Student: Which surface of the target, a molluscan gluconokinase, does this minibinder cover?

Tutor: Its helices lie across a proline-containing loop and a partly hydrophobic helical patch, while its tail reaches into a more polar region. All structures and binding effects here are computed predictions, not experimental findings.

Student: The target sequence is: MILILMGVCGSGKTVVGEALAKELNIVFRDADEFHSVENKNKMAQSIPLTDEDRLPWLQAINKYILQRIETGSSGILTCSALKKQYRQILLYNCTDSCKNDCSAVKIIYLKGSEECIQQRLEKRSGHFMPPALLKSQFSTLEEPTSDEILCVTVEIDGKSVSDIVKNILGIL

The starting binder, our first template, is: NEEEIEEYLALVENMEEYRIFLKFFKEWFKEEMEEEAKKAGMGKKEIKKLARRLFYKYFKLTVKMDNYDLQ

Structure prediction before any mutation:
């Protein structure tokens, strides 16, 4: 079973993913590990990645997911996956590879209000964050729709990491 | 330095990410920073320079948040 933790920066993808991986005793991987050297160079120079830049990265992650499904292996990934087209690339052929079981892969959307996530970012960083940064992220966000049957929403406002992990475990 | 700021911004100014952030940055700067700068006696040129430096700082931060999927 492969779990993909989705959400804006500050939603807790990493801290929740690490705690969940520990609870389930399975591997945790950061999607940034799948970037090409070319993309990593752009990222180091603070050059925005384009959708053309992201395509081979998303395809590399999809290949990894399909290999894990084929071998019956479990794992957790973090990926913002803010656009529906990104989620479609990540999940390409995953329903065909599930055969009779669509529980082999899930996207868990960590949904938080701007206010909750703003507070989390400022508390964690220890410095002021202009609201403009988070508004830009929310402007890009295309929340999962009901036709995205492999996506499940988990509300994070007012919840601890432990509470969020417990809720995710109840969905599995 | 100012030259590094200008060189960087020239590289990214035509990108969609720049345009999106600029919209929200202008609203924030006008609402939160511009009035205080004027009260402090800053002229139009000084306010523009401040806005450009803050834009550089925070745009690079938003690019980091967008490019890296950690967190």
């Amino acid at each position: 079973m492969i779990l993909i933790l989705m959400g804006v920066c500050g939603s807790g993808k990493t801290v929740v993913g690490e705690a969940l991986a520990k609870e389930l005793n399975i591997v945790f991987r950061d999607a940034d590990e799948f970037h090409s050297v070319e993309n990593k160079n752009k990222m180091a120079q603070s050059i925005p990645l384009t959708d053309e830049d992201r395509l081979p990265w998303l395809q590399a992650i999809n290949k990894y997911i399909l290999q894990r499904i084929e071998t019956g292996s479990s794992g957790i990934l973090t990926c913002s996956a803010l656009k529906k087209q990104y989620r479609q690339i990540l999940l390409y052929n995953c329903t065909d590879s599930c055969k009779n079981d669509c529980s082999a892969v899930k996207i868990i959307y960590l949904k938080g209000s701007e206010e909750c996530i703003q507070q989390r970012l400022e508390k964690r960083s220890g410095h002021f964050m202009p609201p403009a940064l988070l508004k830009s992220q929310f402007s890009t966000l295309e929340e999962p729709t009901s036709d995205e049957i492999l996506c499940v929403t988990v509300e994070i406002d007012g919840k601890s990491v432990s509470d969020i992990v417990k809720n995710i475990l109840g969905i599995l | 330095n100012e030259e590094e700021i200008e060189e960087y911004l020239a590289l990214v100014e035509n990108m969609e990410e720049y345009r999106i952030f600029l919209k929200f940055f202008k609203e924030w700067f006008k609402e939160e920073m511009e009035e205080e700068a004027k009260k402090a006696g800053m002229g139009k040129k000084e306010i523009k320079k401040l806005a450009r430096r803050l834009f550089y700082k925070y745009f690079k931060l938003t690019v980091k948040m967008d490019n890296y999927d950690l967190q």

Quick question: does F24H make the binder bind better?

Tutor: No, predicted binding stays about the same. In the binder's second helix, Phe24 rests against target Ala132, Lys135, Ser136 and Ser139. Histidine keeps only Ala132 and Lys135, suggesting that a smaller, more polar ring suffices here. The template is unchanged.

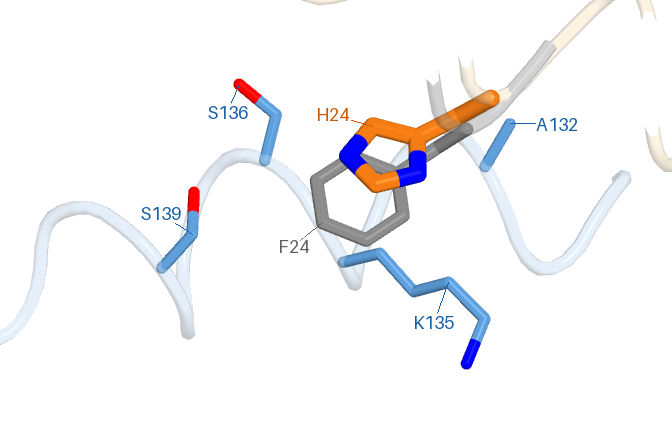
F24H beside target Ala132, Lys135, Ser136 and Ser139, with the old side chain gray, the new one orange and target residues blue. Here and below, any dashes link polar atoms that lie close in one sampled model; the text follows the consensus of the predictions, so the two can differ.

Student: Does M65H strengthen binding?

Tutor: No, modelled binding gets far weaker, so methionine stays. Binder Met65, in the third helix, nestles against target Cys9 and Leu133, and its backbone hydrogen-bonds to Gln137. Histidine holds no lasting contact, and the binder shifts. A rigid polar ring probably fits poorly where a flexible, oily chain sat.

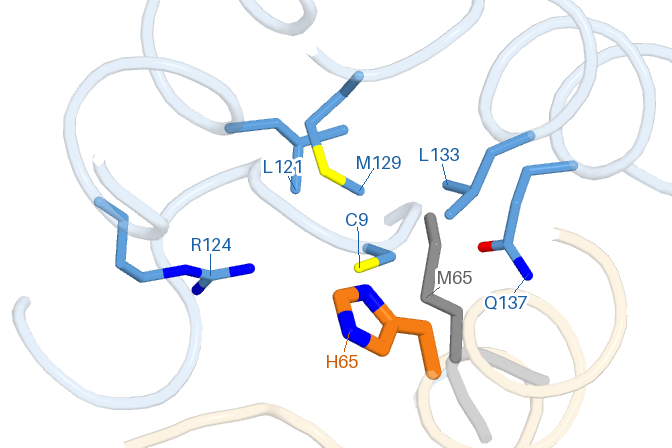
M65H amid target Cys9, Met129, Leu133 and Gln137.

Student: What does D69H do to affinity?

Tutor: Nothing meaningful in the prediction, so aspartate stays. In the binder's tail, histidine keeps the contacts with target Asp32, Trp57 and Ser80, but loses Cys79 and the hydrogen bond to Ser80's backbone. It also removes a negative charge beside Asp32, which may offset those losses.

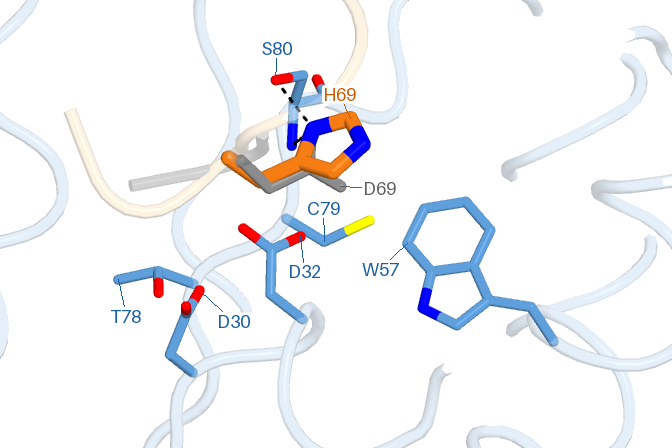
D69H with target Asp32, Trp57, Cys79 and Ser80.

Student: Does Q71L give better affinity than the template has?

Tutor: No, expected affinity is about equal, and it is not adopted. The binder's terminal Gln71 touches target Cys9 and hydrogen-bonds to Arg124. Leucine loses Cys9 but bonds to Arg124 through its backbone, so the glutamine side chain seems dispensable.

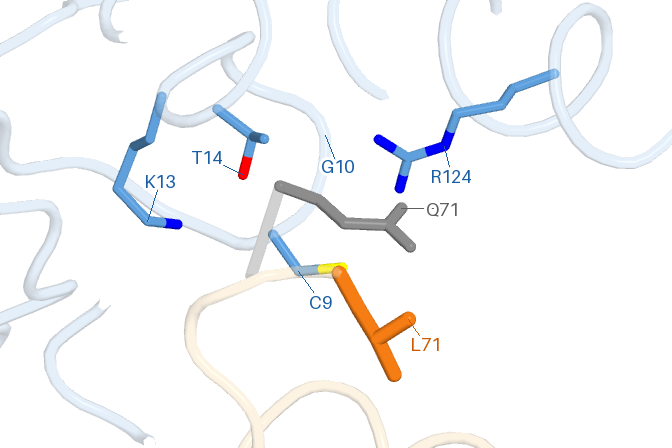
Q71L near target Cys9 and Arg124.

Student: Does V63L make it bind better?

Tutor: No, it is predicted to bind worse, so valine stays. Either residue, on the third helix, touches target Ser46 and Pro48. With leucine, however, binder Asn67 loses its hydrogen bonds to the backbone of target Ile47 and Leu49, and its packing against Leu49. The extra bulk may disturb that neighbouring fit.

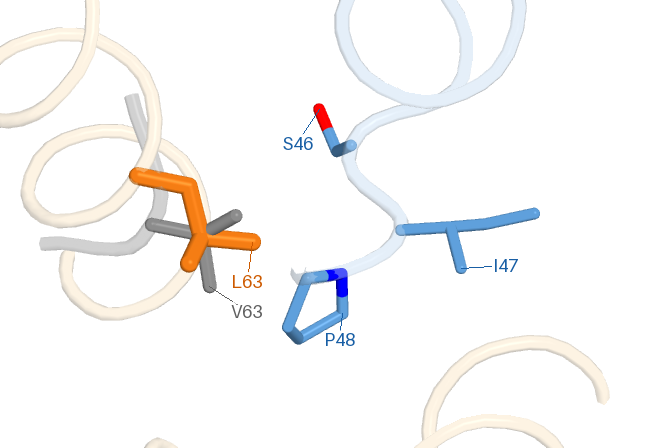
V63L beside target Ser46, Ile47 and Pro48.

Student: Does F21G strengthen binding?

Tutor: No, computed binding gets much weaker, and phenylalanine remains. From the second helix, Phe21 covers target Ala132 and Leu133, whereas glycine only grazes Ala132 and Lys135. Binder Phe24 also loses some of its packing. Removing the ring likely leaves a hydrophobic gap, and glycine may loosen the helix too.

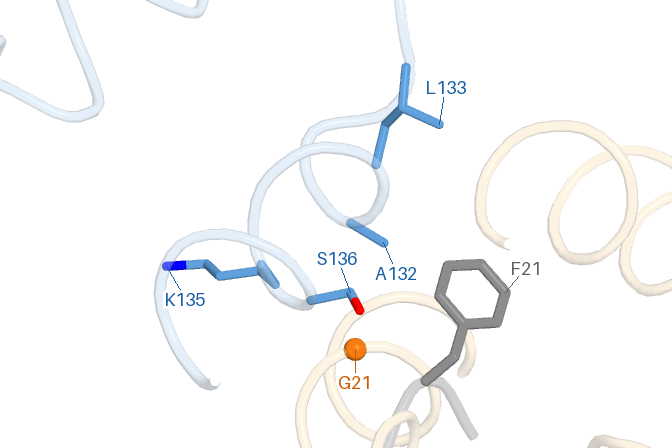
F21G with target Ala132, Leu133 and Lys135.

Student: What does Q71E do to affinity?

Tutor: Predicted affinity holds steady, so the template does too. Glutamate gives up target Cys9 but forms a salt bridge with Arg124, makes backbone hydrogen bonds with Gly10 and Arg124, and touches Gly12, Thr14 and Val15. The cost of ordering a chain end and stripping water from a charge may cancel those gains.

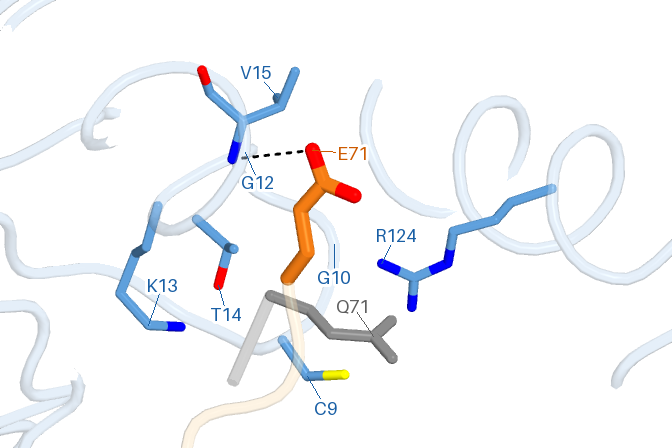
Q71E among target Gly10, Gly12, Thr14, Val15 and Arg124.

Student: Does E17P give better affinity than the template?

Tutor: Yes, better predicted affinity, and this variant becomes the template. Proline touches target Pro48, just as glutamate did. Elsewhere, binder Asp66 trades its hydrogen bond to target Gln137 for a backbone one to Arg54, and binder Phe59 eases off Pro48. Those contacts do not clearly explain the gain. Position 17 lies near the start of the second helix, where proline's rigidity may help set the backbone's shape.

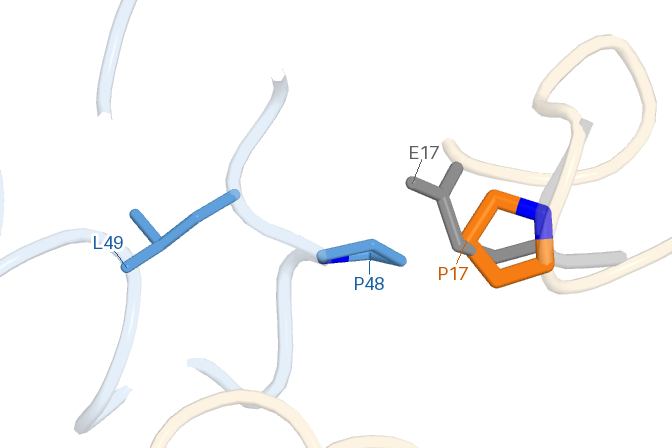
E17P next to target Pro48 and Leu49.

Student: Does L70M make it bind better?

Tutor: No, modelled binding stays about the same, so leucine remains. Both tail residues lean on target Asp30. Methionine adds a hydrogen bond from its backbone to target Thr14, but other contacts come and go, with binder Met65 losing target Leu133.

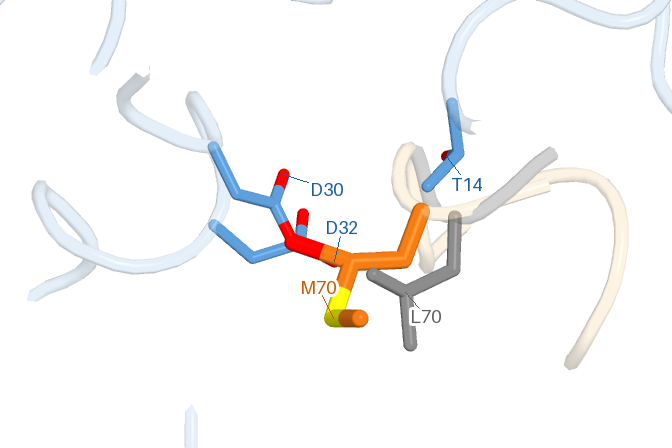
L70M near target Thr14, Asp30 and Asp32.

Student: Does Y8N strengthen binding?

Tutor: No, predicted binding gets far weaker, and tyrosine stays. In the first helix, Tyr8 lies against target Ser46 and hydrogen-bonds to its backbone. With asparagine the binder cannot be placed reliably, so its contacts are uncertain. Asparagine can form hydrogen bonds, but may be too short to make this one.

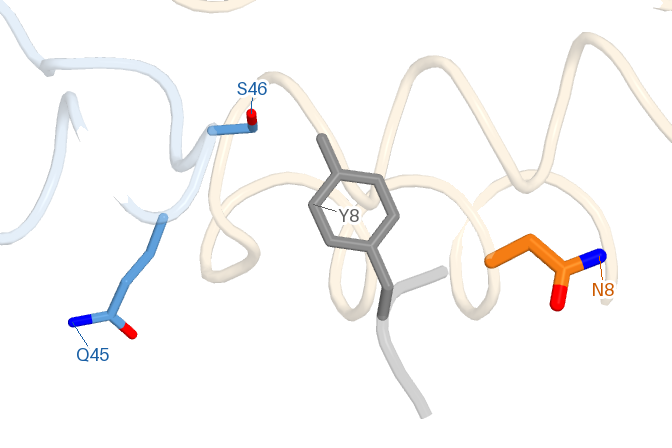
Y8N, overlaid on the template's pose, beside target Gln45 and Ser46.

Student: What does F59Q do to affinity?

Tutor: It lowers the expected affinity and is dropped. Phe59, in the third helix, only brushes target Pro48 in this template, and glutamine makes no persistent contact. That hardly explains the decline; perhaps the ring supports the binder's own fold.

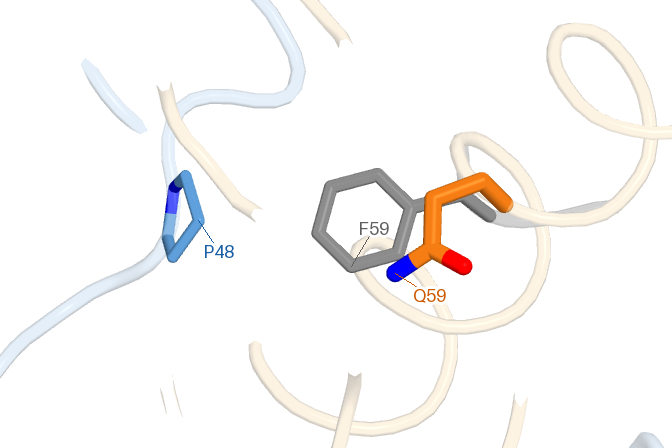
F59Q with target Pro48.

Student: Does Y8G give better affinity than the template?

Tutor: No, far poorer computed affinity, so tyrosine stays again. Glycine loses both the packing and the hydrogen bond at target Ser46. Together with Y8N, this suggests that the position needs tyrosine's reach, though neither variant separates the ring's role from the hydroxyl's.

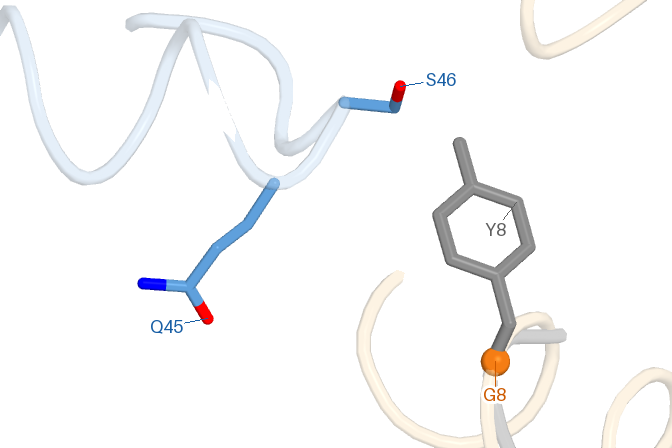
Y8G beside target Gln45 and Ser46.

Student: Does T62Y make it bind better?

Tutor: Yes, predicted binding goes up, and T62Y joins E17P in the template. On the third helix, threonine scarcely reaches target Leu133 and Ser136, while tyrosine settles against Ser136. Binder Asp66 also gains a salt bridge with target Arg54, and binder Leu11 and Tyr68 pick up target Ile47 and Asp32, respectively. The larger ring plausibly fills spare room and helps seat the wider interface.

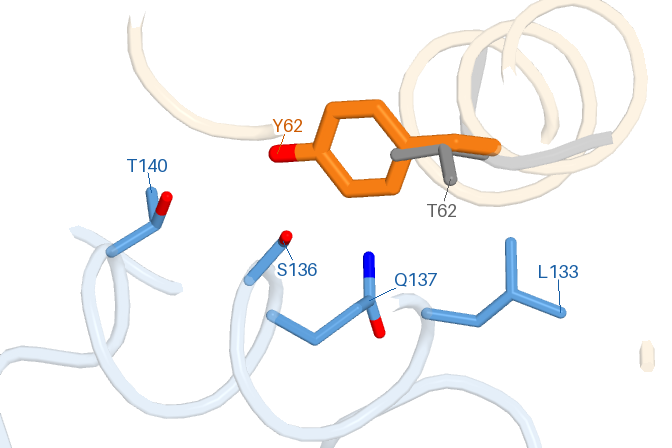
T62Y with target Leu133, Ser136, Gln137 and Thr140.

Student: Does Y68E strengthen binding?

Tutor: No, modelled binding stays about the same, and tyrosine is retained. In the tail, Tyr68 touches target Asp32 and Met43. Glutamate instead meets Trp57, Cys79 and Ser80, hydrogen-bonding to the serine. Binder Asp69 meanwhile leaves target Ala31, Asp32 and Cys79 for Met43, so the tail seems to compensate by rearranging.

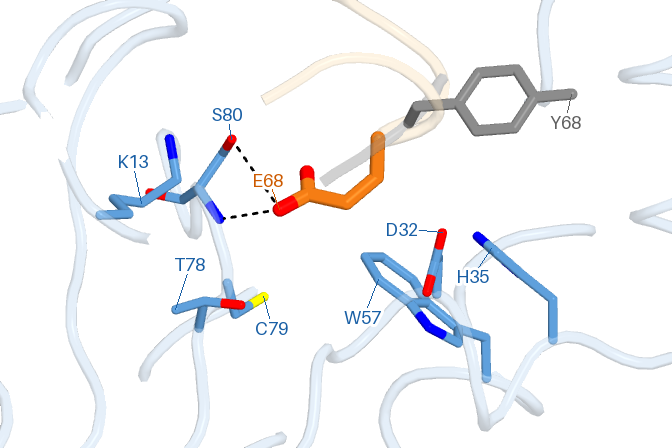
Y68E among target Asp32, Trp57, Cys79 and Ser80.

Student: What does F24H do to affinity on this template?

Tutor: Again nothing meaningful is predicted, so phenylalanine stays. This time histidine keeps target Ala132, Lys135 and Ser136, and replaces the packing against Ser139 with a hydrogen bond. This partly polar surface appears to accept either ring.

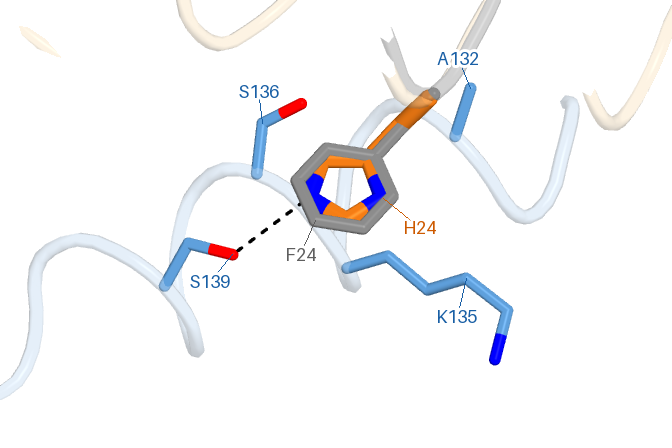
F24H against target Ala132, Lys135, Ser136 and Ser139.

Student: Does L70M give better affinity than the current template?

Tutor: No, expected affinity is about equal, and leucine is kept. Methionine preserves the backbone hydrogen bond to target Asp32 and adds another to Thr14, but loses the packing against Asp30. It looks like an even trade.

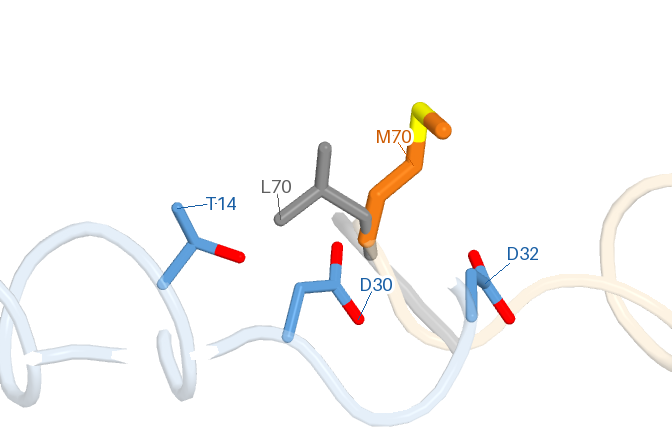
L70M alongside target Thr14, Asp30 and Asp32.

Student: Does A10E make it bind better?

Tutor: No, computed binding stays about the same, so alanine remains. Neither residue at this first-helix position keeps in touch with the target, which is probably why the added charge matters little.

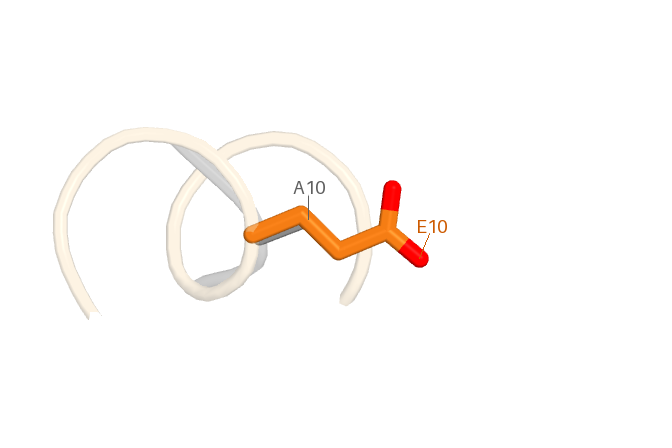
A10E, with no target residue close enough to be drawn.

Student: Which design comes out best overall?

Tutor: The one carrying E17P+T62Y. It is predicted to bind far better than the start, and its interface is modelled with confidence. Its sequence is: NEEEIEEYLALVENMEPYRIFLKFFKEWFKEEMEEEAKKAGMGKKEIKKLARRLFYKYFKLYVKMDNYDLQ

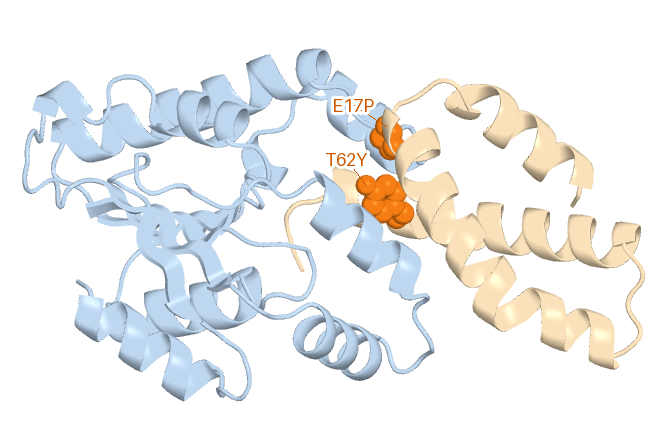
The whole final complex, with the target pale blue, the binder pale orange and the E17P+T62Y side chains as orange spheres.

Student: So what does this target want from a binder?

Tutor: The predictions favor hydrophobic cover around target Ala132, Leu133 and Cys9, supplied by the binder's aromatic Phe21 and flexible Met65. Along the target loop from Ser46 to Leu49, they favor the binder's long, hydrogen-bonding Tyr8 and a compact Val63, which seems to let Asn67 reach the loop's backbone. They also favor proline at binder position 17, tyrosine at 62 against target Ser136, and keeping binder Phe59 despite its scant contact.

The changes to avoid in the binder are small residues at 8, glycine at 21, glutamine at 59, leucine at 63 and histidine at 65. Positions 10, 24 and 68 through 71 tolerate the mutations tried, but new hydrogen bonds or charges there bring no clear predicted gain.